# Antibody mutations at a mixed charged and nonpolar site on Blc

A binder at this site on the outer membrane lipoprotein Blc from Azohydromonas has to satisfy two kinds of chemistry. Acidic and basic side chains need polar partners, while nonpolar patches beside them need close packing.

Target sequence: MATAVPLAVAHFRVARQAPVATAPLLDLRRYAGRWFEIARLPLTTERECDSDVTATYTLLGRDRLRIVNSCYTRDGVLEEVRGVARPTGSDGAKLEVCFMPKALRWLPGSWAPYWVLHVDPDYGAAVVGTPDRKHLWLLSRSPFMDDSQLQRLLLHARAQGFDTTQLMRTPQGVHRS

Starting antibody Fv: VH: QVQLVQSGAEVKKPGSSVKVSCKASGGSISKFLISWVRQAPGQGLEWMGWILPSSGQTNYAQKFQGRVIITADESSNTAYMELNSLKSEDTAVYYCAKAMVPGPFPPGFIFYHRITIWGQGTMVTVSS VL: DIVLTQTPLSLPVSLGDQASISCRSSQSFLSYNGGNYLHWYLQKPGQSPKLLIYKVSNRASGVPDRFSGSGSGTDFTLKISRVEAEDLGVYFCSQNNYFSTTTFGAGTKLELK

Here is the predicted structure of the unmutated complex.
């Protein structure tokens, strides 16, 4: 299986700074449910998603989440994809995600890091990034967030060495009522 | 809005090589997956490979492994496909094409993609 | 490797006819991750292919609603409710696999009787 092994998952580079710190503990039961993407760093590859990006997590047993990511295209078409998240260690806040069919999840490179840098005490907002600091998402239980709350969340990312100068707001409320 | 413009037709002798260019406008190739597809006269479409220009990562169809080299130059916004050791069976129209990742996959999950925009094609004729 | 089998290879029609084109995949696509990545392209004479239908049933921008796609598992169908002259050409189905490769069907030529 020379070049046929899925290499679609981006390789994560070792950070040149101190390793990214994450939330000390993550309660997956409380983290479950729907999250609206409020803002993100730009993605490397162009996507069809235009607006109303959400991620919905469903607890499976005690230690995994089923993922449904959704968005709307410019033409108003709903797109959904399904995956799974699992913890990579005892702290629970360093997760990894996979969008491969179950039979193929064993393949090298099929899992990507999903590190919760911060979650509010009420689990109403969260900051998620990658160990190479190239990807960042701001999540909320609400589709709308004022600038002051957005800046408060960004402080957590900046404290971990993320460059937020190219952060993009994700449109919400465009196609969903 | 993205357009792909390919280099002109070529006539080649067996055993030689051809390098077809594909220049993008209306967007940066570093944001795209670029595929190459050929079509022999009166025949169907045959996928040759792709490049992800932002990383230089390539994936070639097994039939062309060892003979095809796909590259990209971000500074000129141009992708290239080079096919070596040409035979008469390589006579075809060669297309470059932009692919888009469908749905809300996170970064690095590009294997669920589709071709959305095609170049105009480049006829390559291999004859003695 | 996925093999896509199109039938028929040639479909003679009169203008105004309904047309139906089949694409069968050698492998069932798993629905767990949200879809079948089966697409349809139309290549008119002397032109590059153009995307017609993506992910089984979604019309690309500018495609008239007389085009529809359906199917699941291994069996997929493209229908044209009333064939117009601009619809003549060769139709290709295409499918991605989990190893980031693309397969095309052999094509179905829609042509006048």
């Amino acid at each position: 299986m020379a070049t046929a092994v899925p290499l679609a998952v981006a390789h994560f580079r070792v950070a040149r700074q101190a390793p990214v710190a994450t939330a000390p503990l993550l309660d997956l039961r409380r983290y479950a449910g729907r999250w609206f993407e409020i803002a993100r760093l730009p993605l490397t590859t162009e996507r069809e998603c235009d607006s109303d990006v959400t991620a919905t997590y469903t607890l499976l047993g005690r230690d995994r989440l089923r993922i449904v990511n959704s968005c709307y295209t410019r033409d108003g078409v709903l797109e959904e994809v399904r995956g799974v998240a699992r913890p990579t260690g005892s702290d629970g806040a360093k997760l990894e995600v996979c969008f491969m069919p179950k039979a193929l999840r064993w393949l090298p490179g099929s899992w990507a890091p999903y590190w919760v840098l911060h979650v509010d005490p009420d689990y109403g907002a969260a900051v998620v990034g990658t160990p190479d600091r190239k990807h960042l998402w701001l999540l909320s239980r609400s589709p709308f967030m004022d600038d002051s709350q957005l800046q408060r969340l960004l402080l957590h990312a900046r404290a971990q060495g993320f460059d937020t100068t190219q952060l993009m707001r994700t449109p919400q409320g465009v196609h969903r009522s | 809005q993205v357009q792909l413009v390919q280099s002109g037709a070529e006539v080649k002798k067996p055993g030689s090589s051809v390098k077809v260019s594909c220049k993008a406008s209306g967007g940066s190739i570093s944001k795209f997956l670029i595929s190459w597809v050929r079509q022999a006269p009166g025949q169907g479409l045959e996928w040759m490979g792709w490049i992800l220009p932002s990383s230089g990562q390539t994936n070639y169809a097994q039939k062309f492994q060892g003979r095809v080299i796909i590259t990209a130059d971000e500074s000129s916004n141009t992708a290239y496909m080079e096919l070596n050791s040409l035979k008469s069976e390589d006579t075809a129209v060669y297309y470059c094409a932009k692919a888009m990742v469908p749905g809300p996959f996170p970064p690095g999950f590009i294997f669920y993609h589709r071709i959305t925009i095609w170049g105009q094609g480049t006829m390559v004729t291999v004859s003695s | 490797d996925i093999v896509l089998t199109q039938t028929p290879l040639s479909l003679p029609v009169s203008l105004g006819d309904q047309a139906s084109i089949s694409c069968r995949s050698s492998q069932s696509f798993l629905s767990y991750n949200g879809g079948n990545y089966l697409h349809w392209y139309l290549q008119k004479p002397g032109q590059s292919p153009k995307l017609l239908i993506y992910k089984v049933s979604n019309r690309a921008s500018g495609v008239p609603d007389r085009f529809s796609g359906s199917g699941s598992g291994t069996d997929f169908t493209l229908k044209i409710s009333r064939v117009e002259a601009e619809d003549l050409g060769v139709y290709f189905c295409s499918q991605n696999n989990y190893f980031s490769t693309t397969t095309f069907g052999a094509g179905t030529k829609l042509e006048l009787k």

Every effect on binding reported here came from computational scoring of modelled structures, and neither structures nor outcomes were measured. Numbering is sequential along each chain. Binder residues are marked heavy or light, and all others belong to the target.

The starting CDR-H3 reached from the charged Glu46–Arg47–Glu48 loop to Val81 and Phe99, while the light chain met Glu79 and the stretch from Pro101 to Leu107. Each variant was built on the best design so far and compared with it.

## 1. Heavy F109G

Heavy F109G, in CDR-H3, was predicted to weaken binding greatly. The phenylalanine had packed against Cys98, Phe99 and Ala112, and with glycine the complex could not be modelled reliably. The ring probably anchored the loop on this nonpolar patch, though glycine's flexibility may also have hurt. The starting design was retained.

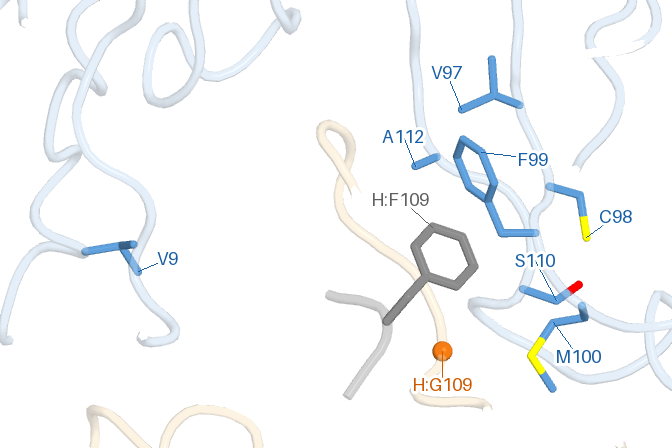
Heavy F109G near Cys98, Phe99 and Ala112, with the old side chain gray, the new one orange and target residues blue. The close-ups each come from a single predicted structure, whose polar contacts are dashed; the text follows the consensus of the predictions, so the two can differ.

## 2. Heavy G108I

Heavy G108I made the binder less potent in the prediction. Glycine had only grazed Arg47, whereas isoleucine packed on Ala112. The pose shifted, heavy Phe109 lost Ala112, and heavy Phe105 lost its backbone hydrogen bond to Arg47. The added bulk seemed to displace a useful neighbor, and the mutation was dropped.

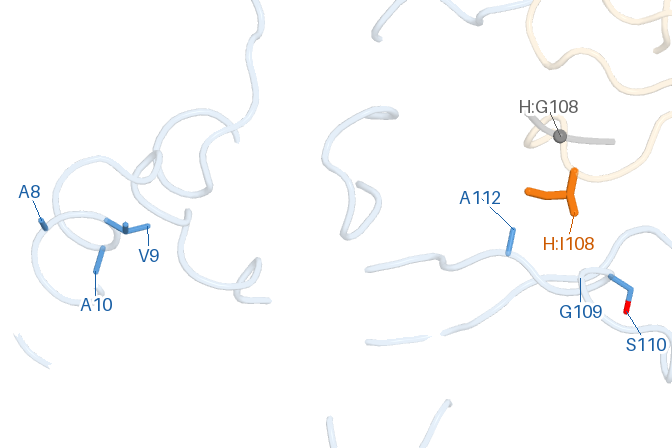
Heavy G108I beside Val9, Ser110 and Ala112.

## 3. Heavy Q57F + heavy K98Y + light S31D

When heavy Q57F + heavy K98Y + light S31D was applied, predicted binding fell sharply. No reliable pose emerged. Heavy Gln57 in CDR-H2 had made no stable contact, and light Ser31 in CDR-L1 had only brushed Arg82. Heavy Lys98 had formed a salt bridge with Glu46 that tyrosine cannot supply, a plausible but untested cause. None was kept.

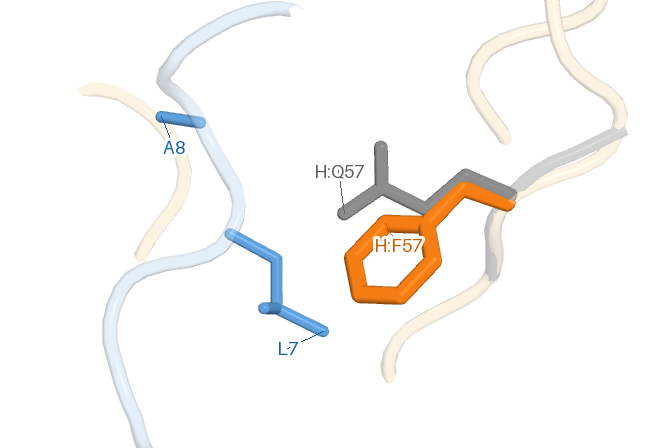
Heavy Q57F near Leu7 and Ala8, with the variant laid onto the earlier design's pose.

## 4. Light Y98K

For light Y98K, the computed binding verdict was strongly unfavorable. This CDR-L3 tyrosine had rested on Pro101 and Leu104, but lysine held only Pro101. Heavy Pro104 also lost Glu80, and heavy Phe109 lost Ala112. A flexible, charged chain was probably a poor substitute for a ring on this nonpolar surface, so tyrosine stayed.

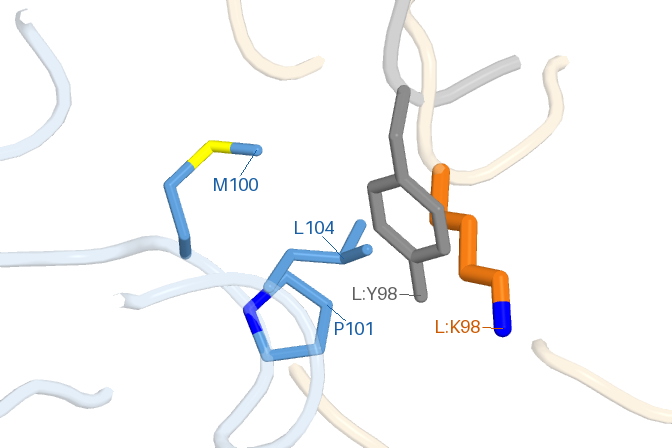
Light Y98K beside Met100, Pro101 and Leu104.

## 5. Heavy S54D + heavy N59G + light Y32M

Heavy S54D + heavy N59G + light Y32M, in CDR-H2 and CDR-L1, was predicted to weaken binding severely. Heavy Ser54 had grazed Thr44, heavy Asn59 had lacked a steady partner, and light Tyr32 had hydrogen-bonded to Arg105. Methionine cannot replace that hydroxyl, but without a dependable pose the cause remained unclear. The set was discarded.

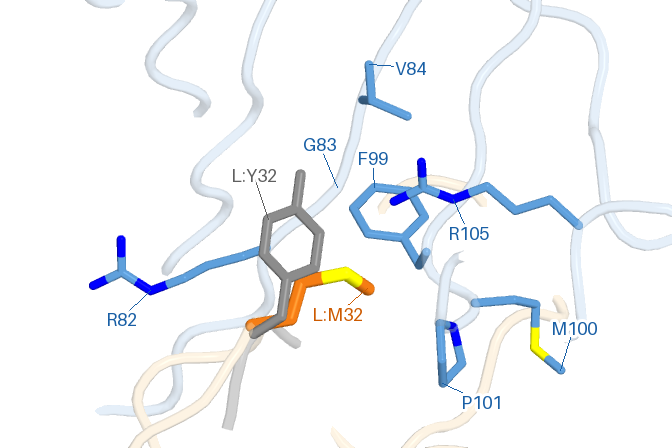
Light Y32M near Arg82, Pro101 and Arg105.

## 6. Heavy G103R + P107E + R114K

Heavy G103R + P107E + R114K left the binder less potent in the model. Within CDR-H3, heavy Arg103 made only glancing contacts, as glycine had, and heavy Lys114 preserved the Glu48 salt bridge. Heavy Glu107 exchanged proline's packing on Leu43, His135 and Trp137 for a hydrogen bond to the Thr44 backbone. Heavy Phe105 gained contacts, including the Asn69 hydrogen bond that heavy Pro104 lost, but these apparently did not compensate. The variant was set aside.

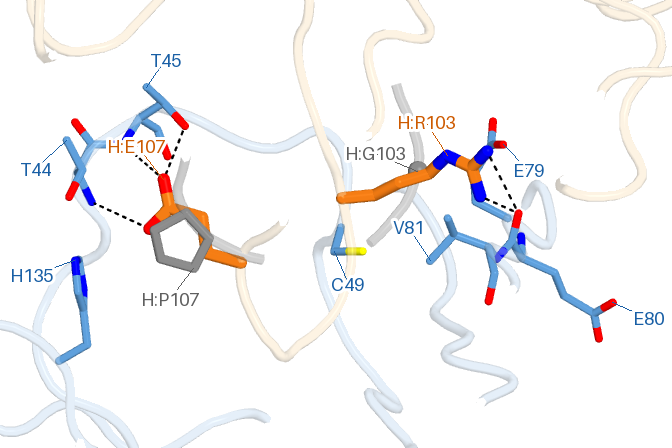
Heavy P107E + G103R near Thr44, Cys49, Glu79 and His135.

## 7. Heavy P102G

With heavy P102G applied, predicted binding went up. This CDR-H3 position scarcely met the target, brushing Glu48 before and both Arg47 and Glu48 afterward. Elsewhere, heavy Ser54 settled on Thr44 and heavy Tyr112 hydrogen-bonded to Glu79, although heavy Phe105 lost its bond to Arg47. Releasing proline's backbone constraint may have let the loop seat better. This became the best design so far.

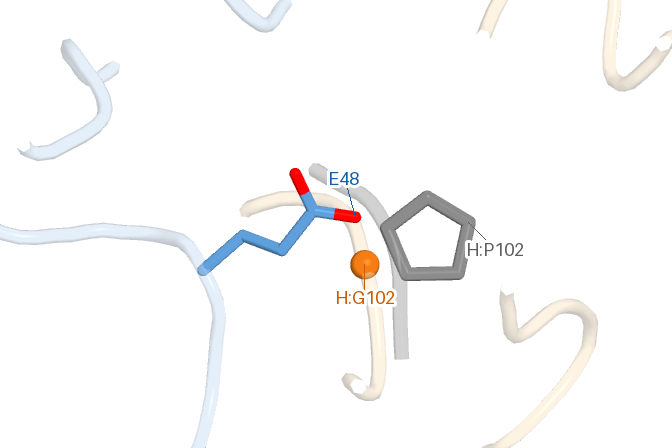
Heavy P102G beside Glu48.

## 8. Heavy F32Y + light Y32E + light Y54K

Looking at heavy F32Y + light Y32E + light Y54K, the predicted verdict was unfavorable. Heavy Tyr32 in CDR-H1 still packed on Glu46, and light Lys54 in the framework gained a salt bridge to Asp75. Light Glu32 kept Pro101 and bonded to the Lys102 backbone, but gave up Met100 and Arg105. Both contacts gained with heavy P102G also vanished, which may have outweighed the new ones. The mutations were not adopted.

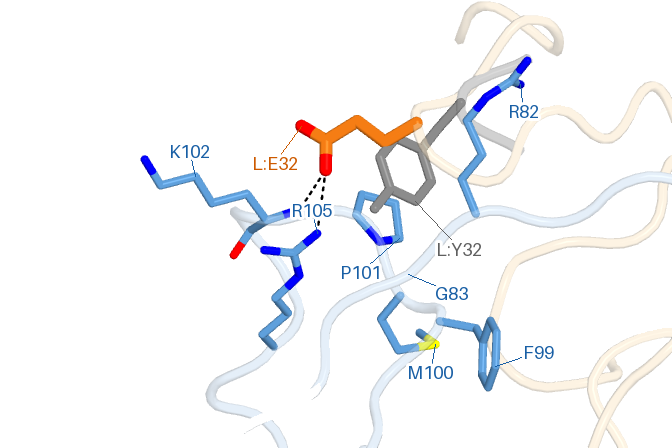
Light Y32E near Met100, Pro101, Lys102 and Arg105.

## 9. Light Y32E + G34H + Y54S

Light Y32E + G34H + Y54S, in CDR-L1 and the framework, was expected to weaken binding markedly. Light Glu32 lost tyrosine's contacts with Met100, Pro101 and Arg105 and merely grazed Arg82. Light His34 gained Val81 packing and a hydrogen bond to the Phe99 backbone, while light Ser54 lost tyrosine's faint contacts. Histidine may have crowded the loop, but the effects could not be separated. Nothing carried forward.

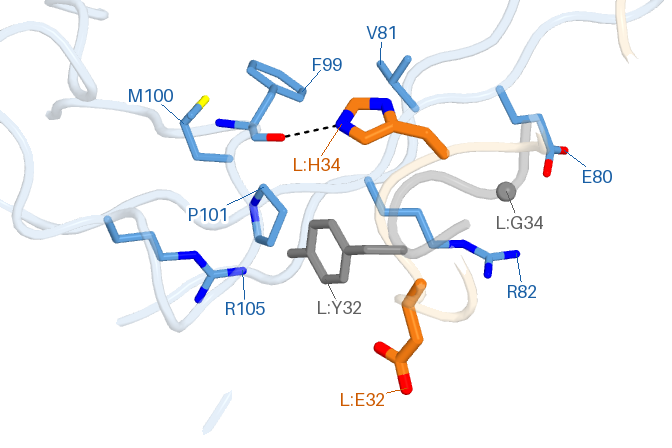
Light Y32E + G34H near Val81, Arg82 and Phe99.

## 10. Light G35L + K55H + Y98Q

Light G35L + K55H + Y98Q rendered the binder far less potent in the prediction. Light Leu35 in CDR-L1 added only glancing contact with Leu78 and Glu79. Light His55 in CDR-L2, shorter than lysine and mostly neutral, lost the Glu79 salt bridge. Light Gln98 lost Met100 and Leu104 and only skimmed Pro101, again suggesting that a ring suited this position. The set was dropped.

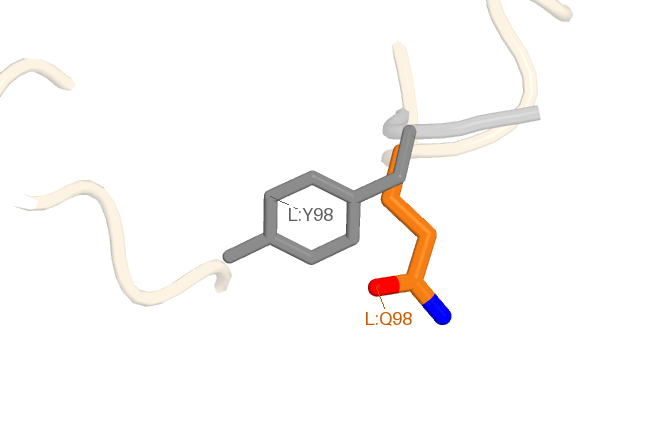
Light Y98Q, with the old binder laid onto the new pose and no target residue close enough to draw.

## 11. Heavy S30R + light S31D + light Y32E

When heavy S30R + light S31D + light Y32E was applied, modelled binding rose. Heavy Arg30 in CDR-H1 packed on Thr44, which serine had only grazed. The light residues traded partners: Asp31 gave up a backbone hydrogen bond to Arg82 and packed on Pro101, while Glu32 left Met100, Pro101 and Arg105 for Arg82. Heavy Gly103 and heavy Tyr112 gained hydrogen bonds to Glu48.

Acidic residues plausibly suited the area around Arg82, but both light mutations had appeared in losing variants, so credit belonged to the combination. It became the best design so far.

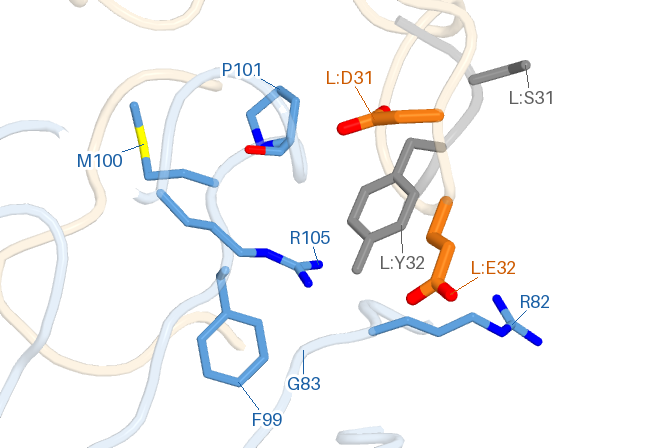
Light Y32E + S31D near Arg82, Pro101 and Arg105.

## 12. Heavy P107E + heavy I110L + light Y98D

For heavy P107E + heavy I110L + light Y98D, the computed verdict was strongly unfavorable. Heavy Glu107 formed a salt bridge with Arg47 and kept Leu43 and His135, but lost Trp137. Heavy Leu110 grazed Arg47, as isoleucine had. Light Asp98 lost all steady contact, and light Phe99 lost Leu107. The new salt bridge apparently could not repay the lost nonpolar packing, and the variant was discarded.

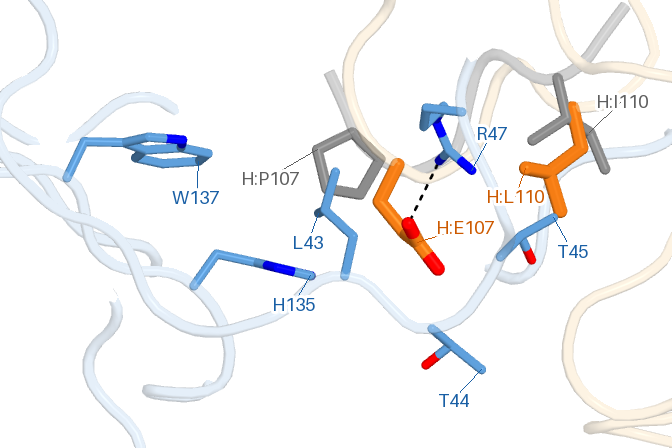
Heavy P107E + I110L near Leu43, Arg47, His135 and Trp137.

## 13. Heavy K31R + V101I + R114F

Heavy K31R + V101I + R114F, in CDR-H1 and CDR-H3, was predicted to strengthen binding. Heavy Arg31 kept its backbone bond with Glu46, packed against that residue and added hydrogen bonds to the Leu43 and Thr44 backbone. Heavy Ile101 extended valine's packing from Arg47 to Thr45. Heavy Phe114 replaced the Glu48 salt bridge with packing, so that charge pair was dispensable here. Fuller coverage of the loop may explain the gain, and all three were carried forward.

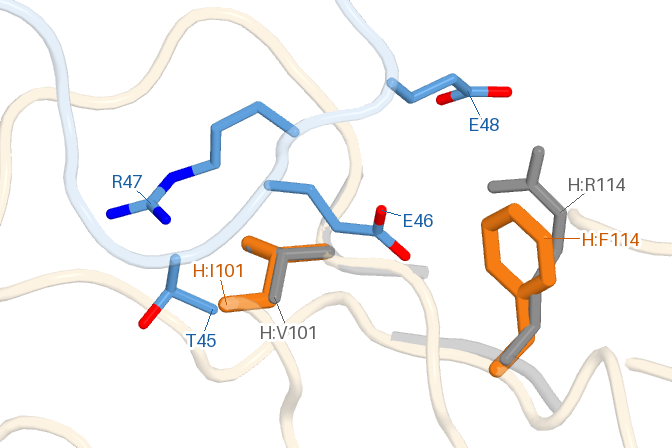
Heavy V101I + R114F along Thr45, Glu46, Arg47 and Glu48.

## 14. Heavy R30K + L52T + F105G

Heavy R30K + L52T + F105G made the binder much less potent in the model. Heavy Lys30 and heavy Thr52, the latter in CDR-H2, loosened the packing on Thr44 and Thr45 respectively. Heavy Gly105 gave up the ring that had covered Val81 and Phe99, and heavy Pro104 lost Cys49. Each mutation reduced packing, so any could have contributed. None was kept.

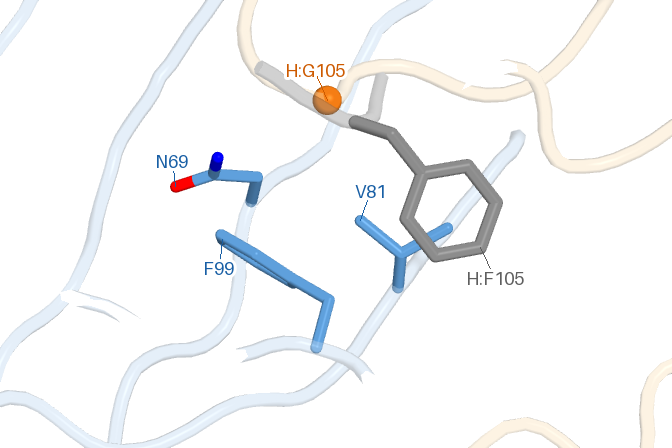
Heavy F105G near Asn69, Val81 and Phe99.

## 15. Heavy I101Y + heavy P104S + light F29D

With heavy I101Y + heavy P104S + light F29D applied, predicted binding dropped steeply. Heavy Tyr101 traded Thr45 for Glu46, and light Asp29 in CDR-L1 lost Ala103. Heavy Pro104 had nestled among Cys49, Asn69 to Cys71 and Glu79 to Val81, with a backbone hydrogen bond to Asn69. Serine held none of these, and neighboring residues changed partners, suggesting that proline had both filled the site and shaped the loop. The set was dropped.

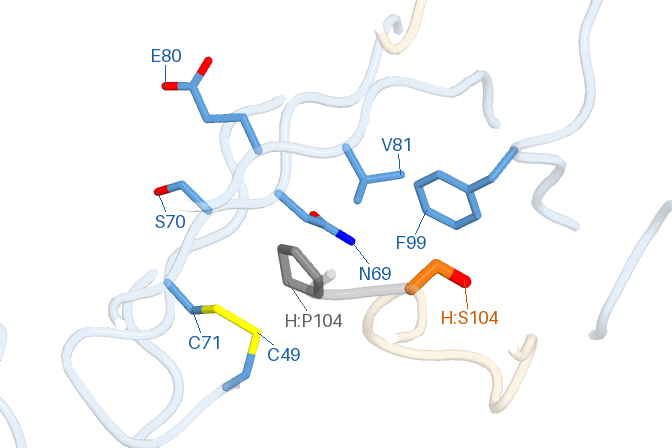
Heavy P104S near Cys49, Asn69, Cys71 and Val81.

## 16. Heavy S54A + F105I + F114L

Looking at heavy S54A + F105I + F114L, the modelled verdict was strongly unfavorable. Heavy Ile105 still packed on Val81 and Phe99, but heavy Ala54 and heavy Leu114 only grazed Thr44 and Glu48. Heavy Arg30 lost Thr44, and heavy Arg31 lost its packing on Glu46. The grip on that loop seemed looser, though the contacts did not fully explain so large a drop. The variant was not adopted.

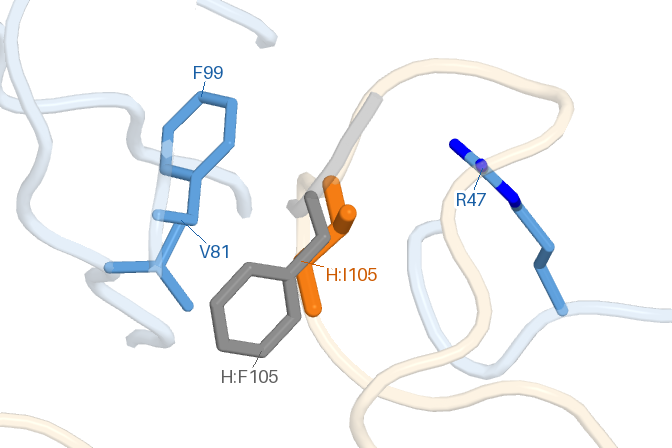
Heavy F105I beside Arg47, Val81 and Phe99.

## 17. Heavy K98Q + heavy P104I + light E32Q

Heavy K98Q + heavy P104I + light E32Q, in CDR-H3 and CDR-L1, was predicted to weaken binding greatly. Heavy Gln98 lost the Glu46 salt bridge. Light Gln32 exchanged a salt bridge with Arg82 for hydrogen bonds to Arg105 and the backbone of Arg82 and Met100. The pose shifted, and heavy Ile104 lay against Leu43, away from proline's site. Nonpolar character alone seemed unable to replace proline, although the lost charges may have mattered too. These mutations were discarded.

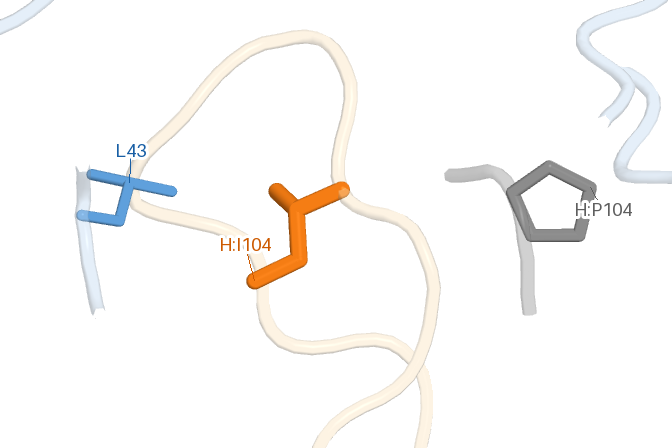
Heavy P104I near Leu43, with the old binder laid onto the new pose.

## The best design and what the target favors

Variant 13 was the best overall, carrying heavy S30R + K31R + V101I + P102G + R114F and light S31D + Y32E. Its predicted binding was far better than the starting design's, and its interface was modelled with confidence.

Final sequence: VH: QVQLVQSGAEVKKPGSSVKVSCKASGGSIRRFLISWVRQAPGQGLEWMGWILPSSGQTNYAQKFQGRVIITADESSNTAYMELNSLKSEDTAVYYCAKAMIGGPFPPGFIFYHFITIWGQGTMVTVSS VL: DIVLTQTPLSLPVSLGDQASISCRSSQSFLDENGGNYLHWYLQKPGQSPKLLIYKVSNRASGVPDRFSGSGSGTDFTLKISRVEAEDLGVYFCSQNNYFSTTTFGAGTKLELK

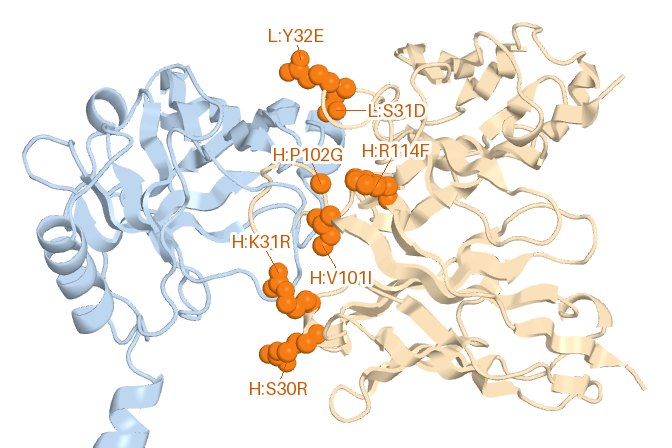
The final complex, with the target pale blue, the binder pale orange and side chains that differ from the start as orange spheres.

The predictions favored rings on the nonpolar patches. Single mutations supported heavy Phe109 against Cys98, Phe99 and Ala112, and light Tyr98 against Pro101 and Leu104. They also favored glycine over proline at heavy 102 and over isoleucine at heavy 108. Combined variants gave less direct support for heavy Pro104 by Asn69, heavy Phe105 on Val81 and Phe99, and heavy Pro107 by Leu43 and Trp137.

Along the Leu43 to Glu48 loop, the favored design combined packing with backbone hydrogen bonds, using arginines at heavy 30 and 31, isoleucine at heavy 101 and phenylalanine at heavy 114. It also paired heavy Lys98 with Glu46, light Lys55 with Glu79 and light Glu32 with Arg82, though none of these salt bridges was tested alone.

The predictions argued against stripping away the anchoring rings, adding bulk at heavy 108, or placing charged or small polar residues where rings had packed on nonpolar surface. A new salt bridge did not rescue the variants that gave up such packing.